# Mutating a minibinder against a Zymobacter STAS domain

The target was an anti-sigma-factor antagonist (STAS) domain protein from Zymobacter.

Target sequence: MNAQATMEQGRVTMDAGRQVLSLQGPVSFDTAALLADEGCRLLKQVAPETAVSIDARGVQHSSSATLTVVLEWWRALNARQLRLKDVLLPEQMRPLVALSGLNRILPER

Starting binder sequence: MEEREREEEEEVEEVLEIAREWAEEFVQDPDFYPEVFEKILSRLEEAMVIIREDPDDEEARRQFIELYLFAASIYVFAKRRRRMRRRRR

Predicted structure:
Amino acid sequence: MNAQATMEQGRVTMDAGRQVLSLQGPVSFDTAALLADEGCRLLKQVAPETAVSIDARGVQHSSSATLTVVLEWWRALNARQLRLKDVLLPEQMRPLVALSGLNRILPER
Amino acid sequence: MEEREREEEEEVEEVLEIAREWAEEFVQDPDFYPEVFEKILSRLEEAMVIIREDPDDEEARRQFIELYLFAASIYVFAKRRRRMRRRRR
């Protein structure tokens, strides 16, 4: 099965029951701002003091644009008095996370 | 052939200087991640040194490009946030 053929556009979803904000599909510099904004919009519906997980393991063609969306969501979490429980990133991004020093800052799982 | 290597070294140095200017522009912005950006700059400098010593090191070039794109993305978002704050005030 060719699942990649069905994920041509990035998507942002919020699983309110699990408190997981997810990023899936392709993320590019052209679409990063829209994806960041959608996640920030979804976070407005989360009660203060809630611990939220960010899950970007479904991102295709991982790049620094993905990390920037995650940083923007983290900033939005802080601004809304939410807590970041953990961040799940694709394995392919580990070198970039380590290279940029984010591994010291993000609570990765 | 040496001309191409010299041109690439000049481009790498220019890119690093641009990234330094971005950090300076936002040094006073509390929403800019200074620790992240300073680490990215440090890593860019390290990659530049490797590229200068071994211009055929494709991994070092790839790392440099990835770091630069990350820095650029952070900068674009910082500019965007500052513009949005001014419109609300």
């Amino acid at each position: 099965m060719n699942a990649q053929a069905t994920m041509e556009q990035g998507r942002v979803t919020m699983d309110a029951g699990r408190q997981v904000l997810s990023l899936q599909g392709p993320v590019s510099f052209d679409t990063a701002a829209l994806l960041a904004d959608e996640g920030c919009r979804l976070l407005k519906q989360v009660a203060p003091e809630t611990a939220v997980s960010i899950d970007a393991r479904g991102v295709q063609h991982s790049s620094s644009a993905t990390l920037t969306v995650v940083l923007e969501w983290w900033r939005a979490l802080n601004a809304r008095q939410l807590r970041l429980k953990d961040v799940l990133l694709p394995e392919q991004m580990r070198p970039l996370v380590a290279l940029s020093g984010l591994n010291r800052i993000l609570p990765e799982r | 052939m040496e001309e191409r290597e010299r041109e690439e070294e000049e481009e790498v140095e220019e890119v690093l200087e641009i990234a330094r200017e971005w950090a300076e522009e936002f040094v006073q912005d509390p929403d800019f991640y200074p620790e992240v950006f300073e680490k990215i700059l440090s890593r860019l400098e390290e990659a530049m040194v490797i590229i200068r010593e071994d211009p055929d090191d494709e991994e070092a070039r790839r790392q440099f490009i990835e770091l630069y794109l990350f820095a650029a993305s952070i900068y674009v978002f910082a500019k965007r946030r500052r513009r949005m704050r001014r419109r609300r005030r």

All structures and binding effects here were computed rather than measured, so experiments might tell a different story.

## 1. Y33I and R81Q

The starting binder served as the parent sequence. Its loop residue Y33 lay against target L71, W74 and R75 and hydrogen-bonded to the L71 backbone, while R81, on helix 3, formed a salt bridge with target E72.

The mutant ranked far worse and could not be reliably placed on the target. Losing the aromatic ring, the charge pair or both may have been responsible.

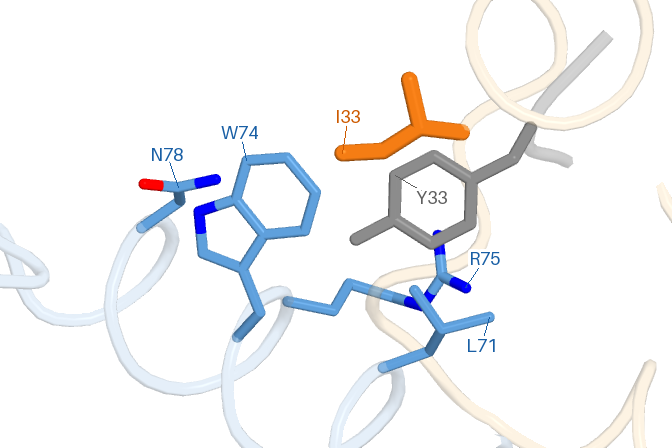
Y33I overlaid on the parent pose near target L71, W74 and R75, with the old side chain gray, the new one orange and target residues blue. Throughout, dashed lines are the polar contacts of just the one model drawn; the discussion ignores those that don't recur across predictions.

## 2. K39M and E66I

Binder K39, on helix 2, touched target S100 near the like-charged R104. Binder E66 only grazed target S64 and L96.

Computed binding went down sharply, leaving no dependable pose. Both mutations replaced charges with hydrophobic groups, but the modest original contacts did not explain so large a drop.

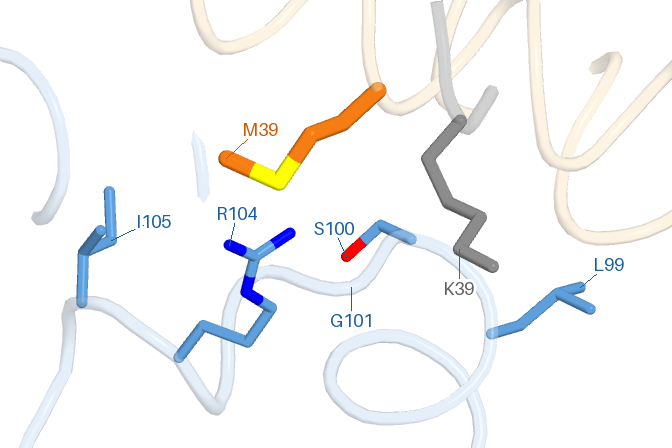
K39M beside target S100, R104 and I105.

## 3. L67K and L69R

These helix 3 leucines met different parts of the target: binder L67 rested on L99 and S100, and binder L69 on F29.

The calculation strongly disfavored the pair and found no convincing complex. Placing positive charges beside hydrophobic side chains may have cost hydration without offering a salt bridge in return.

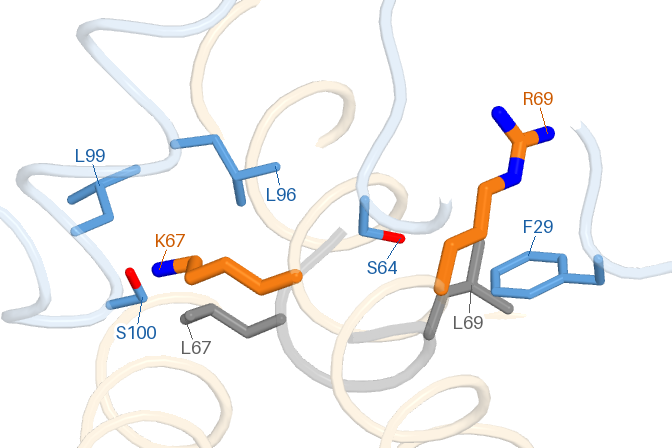
L67K and L69R with target F29, L99 and S100.

## 4. R43D and R81Y

Binder R43 donated a hydrogen bond to the backbone of target L99, and binder R81 paired with target E72.

This mutant was expected to be a much weaker binder, and its placement was uncertain. Aspartate is short and cannot donate that hydrogen bond, while tyrosine has no positive charge, so either mutation could have removed an anchor.

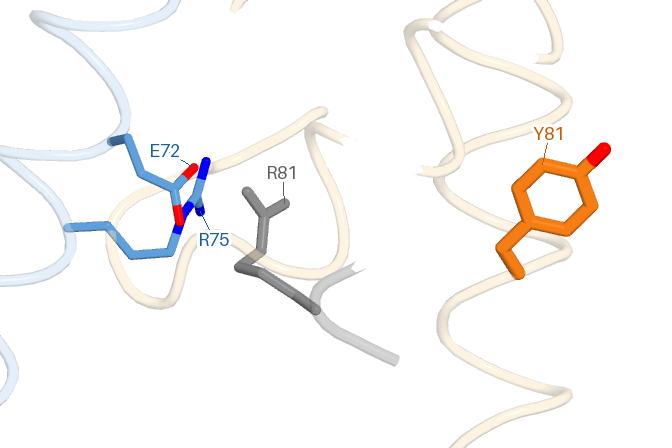
R81Y overlaid on the parent pose beside target E72 and R75.

## 5. E66T and R81E

Binder E66 made glancing contact with target S64 and L96, while binder R81 sat by target E72 and R75.

The mutations were predicted to be highly deleterious, and no trustworthy pose emerged. Reversing the charge at position 81 probably turned attraction to target E72 into repulsion, though threonine, a poor helix former, may also have contributed.

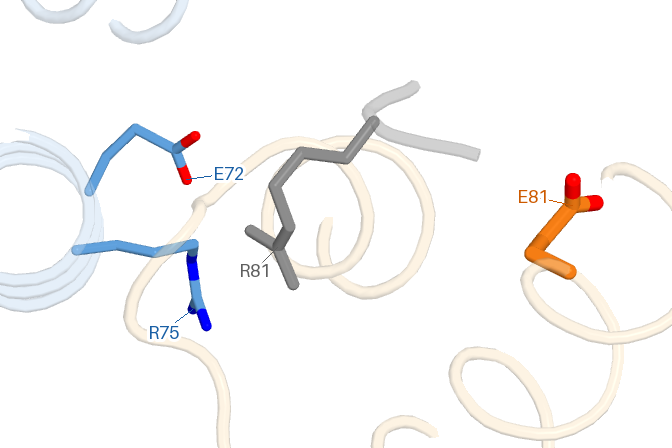
R81E superimposed on the parent pose, with target E72 and R75.

## 6. L69F and F70E

Binder L69 leaned on target F29. Its neighbor F70 nestled among target S64, L67, L71, S100 and L102.

Computed binding fell steeply, with no well-defined arrangement of the chains. Burying a carboxylate among leucines is costly, making F70E the natural suspect, although its effect was not separated from that of L69F.

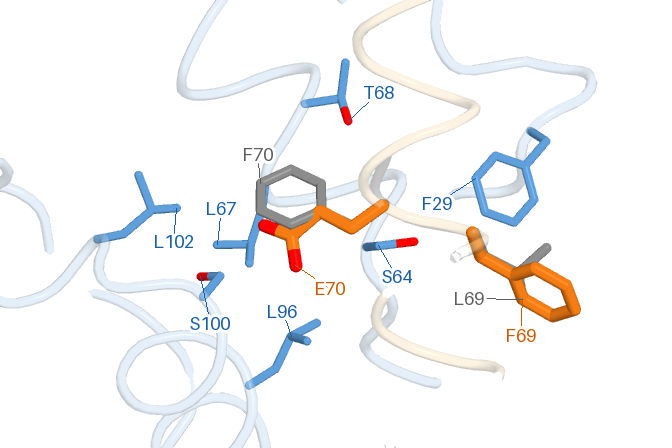
F70E and L69F laid onto the parent pose among target F29, L67 and L102.

## 7. D31E and L69Y

In the binder's loop, D31 touched target R75; on helix 3, L69 contacted target F29.

The pair was predicted to be neutral, so the parent sequence stayed. E31 gained a salt bridge with target R75, while Y69 left target F29 and only brushed S64. A gain and a loss may have canceled, or neither may have mattered much.

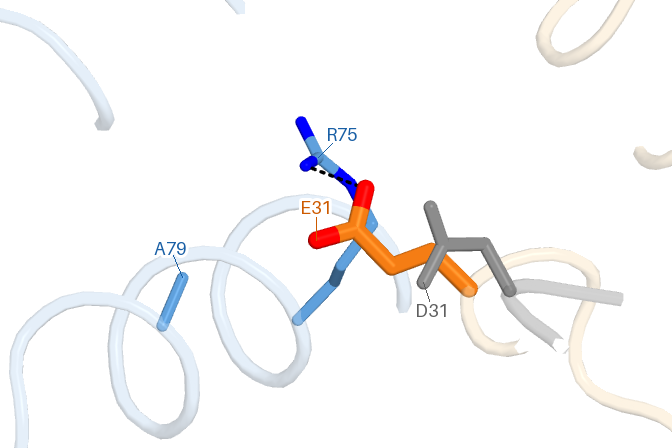
D31E near target R75 and A79.

## 8. D31Y and S73L

Binder D31 lay against target R75. Binder S73 touched target F29 and T68, hydrogen-bonding to the latter.

This mutant ranked about the same and was not kept. Y31 still met target R75, and L73 traded the hydrogen bond for added contact with target A65. Binder Y33 also lost its bond to the target L71 backbone. Extra nonpolar packing may have offset the polar losses.

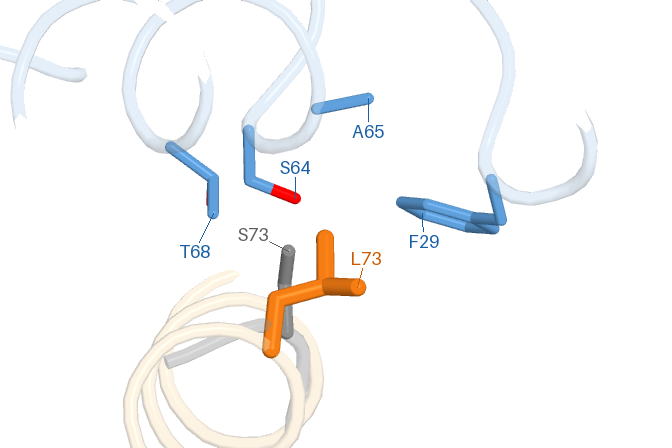
S73L with target F29, A65 and T68.

## 9. L67Q and F77E

Binder L67 contacted target L99 and S100, while binder F77 covered target A32, A33, A36, T68 and E72.

The mutant was heavily disfavored by the calculation and lacked a credible pose. Glutamate at position 77 would face alanines and the acidic target E72, a plausible mismatch, and glutamine at 67 also gave up hydrophobic surface.

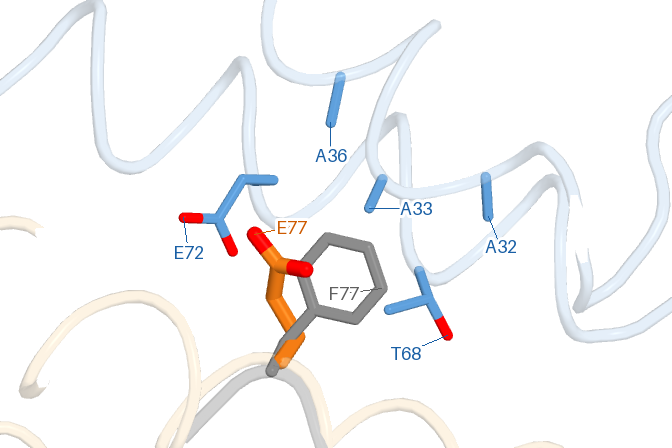
F77E overlaid on the parent pose by target A32, A33, A36 and E72.

## 10. L67I and R80Y

Binder L67 sat against target L99 and S100. Binder R80 lay over target A33 and made a salt bridge with D37.

The result ranked far below the parent sequence, with its binding geometry unresolved. Tyrosine could not preserve the salt bridge, and beta-branched isoleucine may have suited the helix less well than leucine.

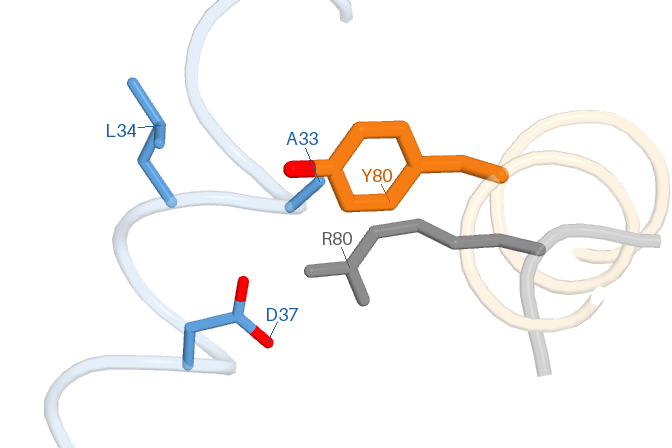
R80Y beside target A33, L34 and D37.

## 11. Y33I and S73D

Both binder residues made hydrogen bonds, Y33 to the backbone of target L71 and S73 to target T68.

A much weaker binder was predicted, without a reliable pose. Y33I had now appeared in two steep declines, but never alone, and a new charge beside target F29 could also have hurt.

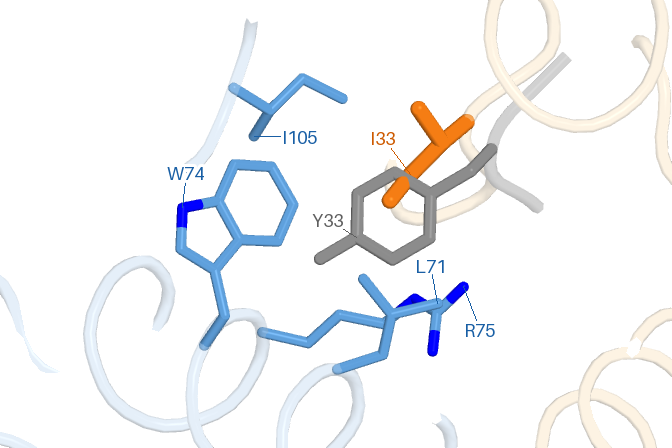
Y33I with target L71, W74, R75 and I105.

## 12. E66Y and F77Y

Binder E66 skimmed target S64 and L96, and binder F77 occupied the patch around target A32, A33 and A36.

Computed binding went far down, and the new contacts could not be established. The patch may have had no room for tyrosine's hydroxyl, although replacing E66 was an equally possible cause.

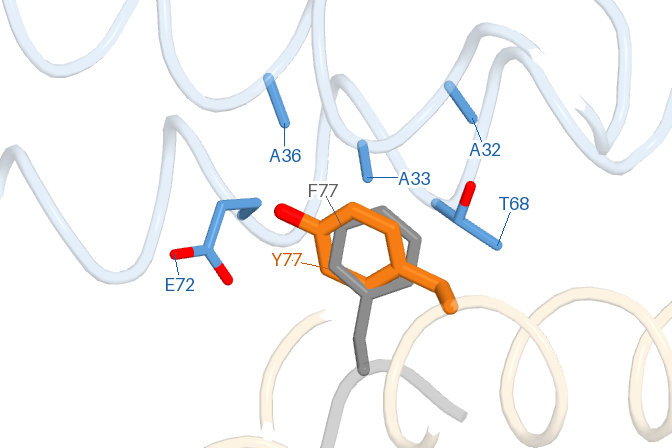
F77Y among target A32, A33, A36, T68 and E72.

## 13. E66K and F70Y

Binder E66 lightly touched target S64 and L96, while binder F70 reached target L67, L71 and L102.

These mutations were predicted to be strongly deleterious and gave no clear docking position. A hydroxyl among leucines might explain that. However, every mutant lacking E66 had fared badly, so that glutamate may have mattered more than its contacts suggested.

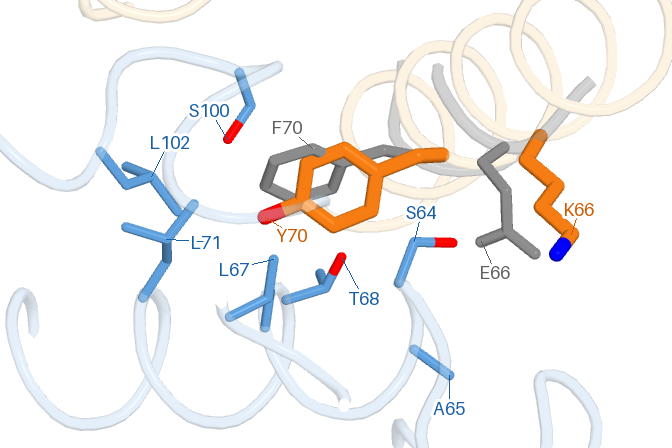
F70Y and E66K superimposed on the parent pose near target S64, L67, L71 and L102.

## 14. L69E and V76A

Binder L69 rested on target F29, whereas V76, further along helix 3, had no consistent target contact.

The mutant ranked far better and became the parent sequence. E69 only brushed target S64, and A76 just reached target F29, contacts too faint to explain the gain. Alanine may have stabilized the helix or let it settle more comfortably, but neither mutation was tested alone.

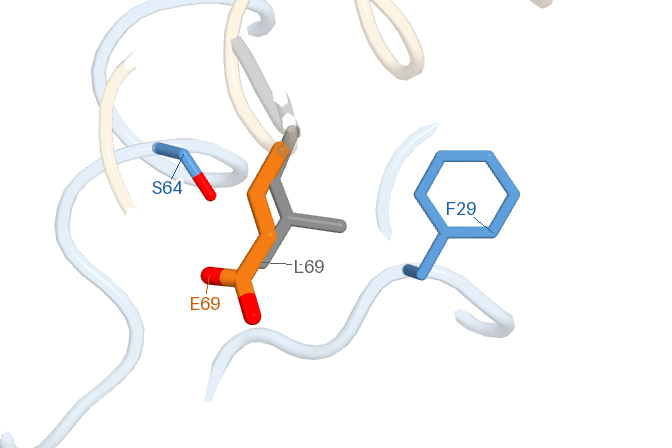
L69E near target F29 and S64.

## 15. V36I and M84K

On binder helix 2, V36 touched target L102. Binder M84 had no steady partner on the target.

Computed binding went up, and both mutations joined the parent sequence. I36 reached target L71 and I105 as well as L102, suggesting that its extra carbon filled hydrophobic space. K84 barely met target D37, though their opposite charges may have helped.

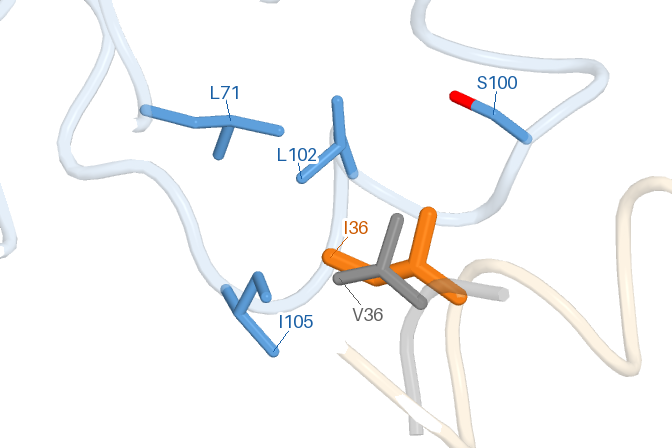
V36I with target L71, L102 and I105.

## 16. K39I and R80H

In the updated parent sequence, K39 contacted target S100, and R80 touched target A33 while pairing with D37.

The calculation disfavored this mutant, and it was dropped. I39 scarcely reached target S100, and H80 made a hydrogen bond to target D37 in place of the salt bridge. Binder Y33 gained hydrogen bonds to target E72, but packing against target L96 and L99 thinned. That loosening and the lost charge pair probably outweighed the gains.

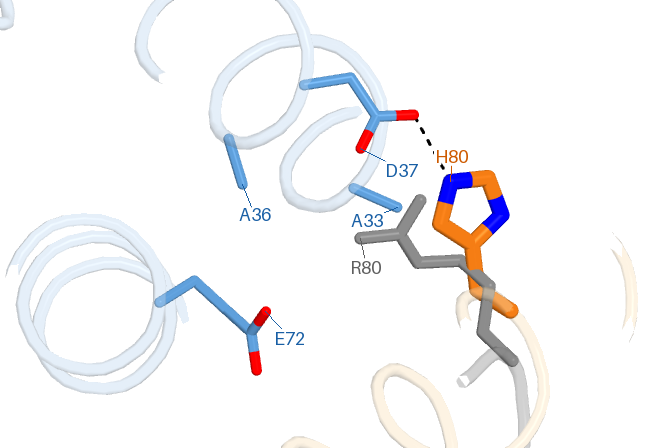
R80H beside target A33, A36 and D37.

## 17. Y33T and S73V

Binder Y33 both packed against and hydrogen-bonded to target L71 and R75. Binder S73 touched target F29 and bonded to T68.

This mutant was expected to be a weaker binder and was set aside. T33 kept only the hydrogen bond to target R75, while V73 kept its packing but lost its bond. Nearby contacts shifted too, with binder I36 leaving target I105. Since S73L had been tolerated alongside D31Y, the missing tyrosine ring seemed the likelier cause.

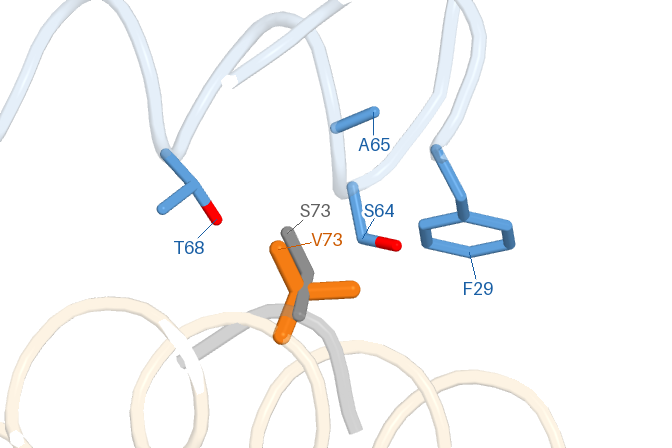
S73V with target F29 and T68.

## 18. A19M and R80H

Binder A19, on helix 1, made no lasting target contact, while binder R80 held its salt bridge to target D37.

The mutant ranked far worse. M19 did not engage the target, and H80 touched target A33 without bonding to D37. Binder R81 also stopped packing against target R75. The lost salt bridge probably contributed, and methionine may have disturbed the binder's own fold.

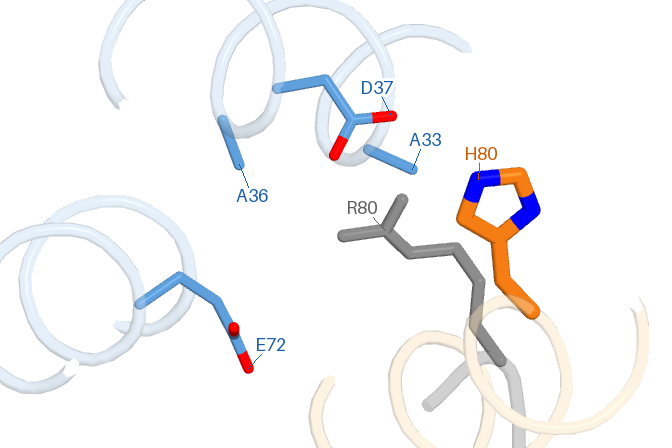
R80H near target A33, D37 and E72.

## What this target wants from a binder

The best design was mutant 15, which carried V36I, L69E, V76A and M84K. It ranked far better than the start and had a confidently predicted interface.

Final binder sequence: MEEREREEEEEVEEVLEIAREWAEEFVQDPDFYPEIFEKILSRLEEAMVIIREDPDDEEARRQFIELYEFAASIYAFAKRRRRKRRRRR

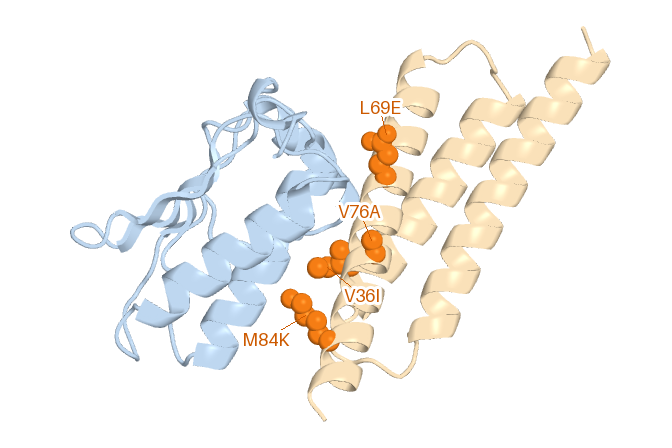
The final complex, with the target pale blue, the binder pale orange and side chains that differ from the start as orange spheres.

The predictions favored a hydrophobic center: binder F70 among the target's leucines, F77 on its alanine patch, and I36 against target L71, L102 and I105. Around that center, they favored an aromatic Y33 by target L71 and R75, R43 bonded to the target L99 backbone, and R80 and R81 paired with target D37 and E72. Binder S73 supplied a hydrogen bond to target T68, though leucine was tolerated in one pairing. At the margins, binder E69 with A76 gave the largest gain, and K84 arrived with I36.

The predictions argued against charges or hydroxyls at binder positions 70 and 77, a smaller residue at 33, and replacing E66, L67, K39 or the interface arginines. Because every mutation came with a partner, these preferences for individual positions remain inferences.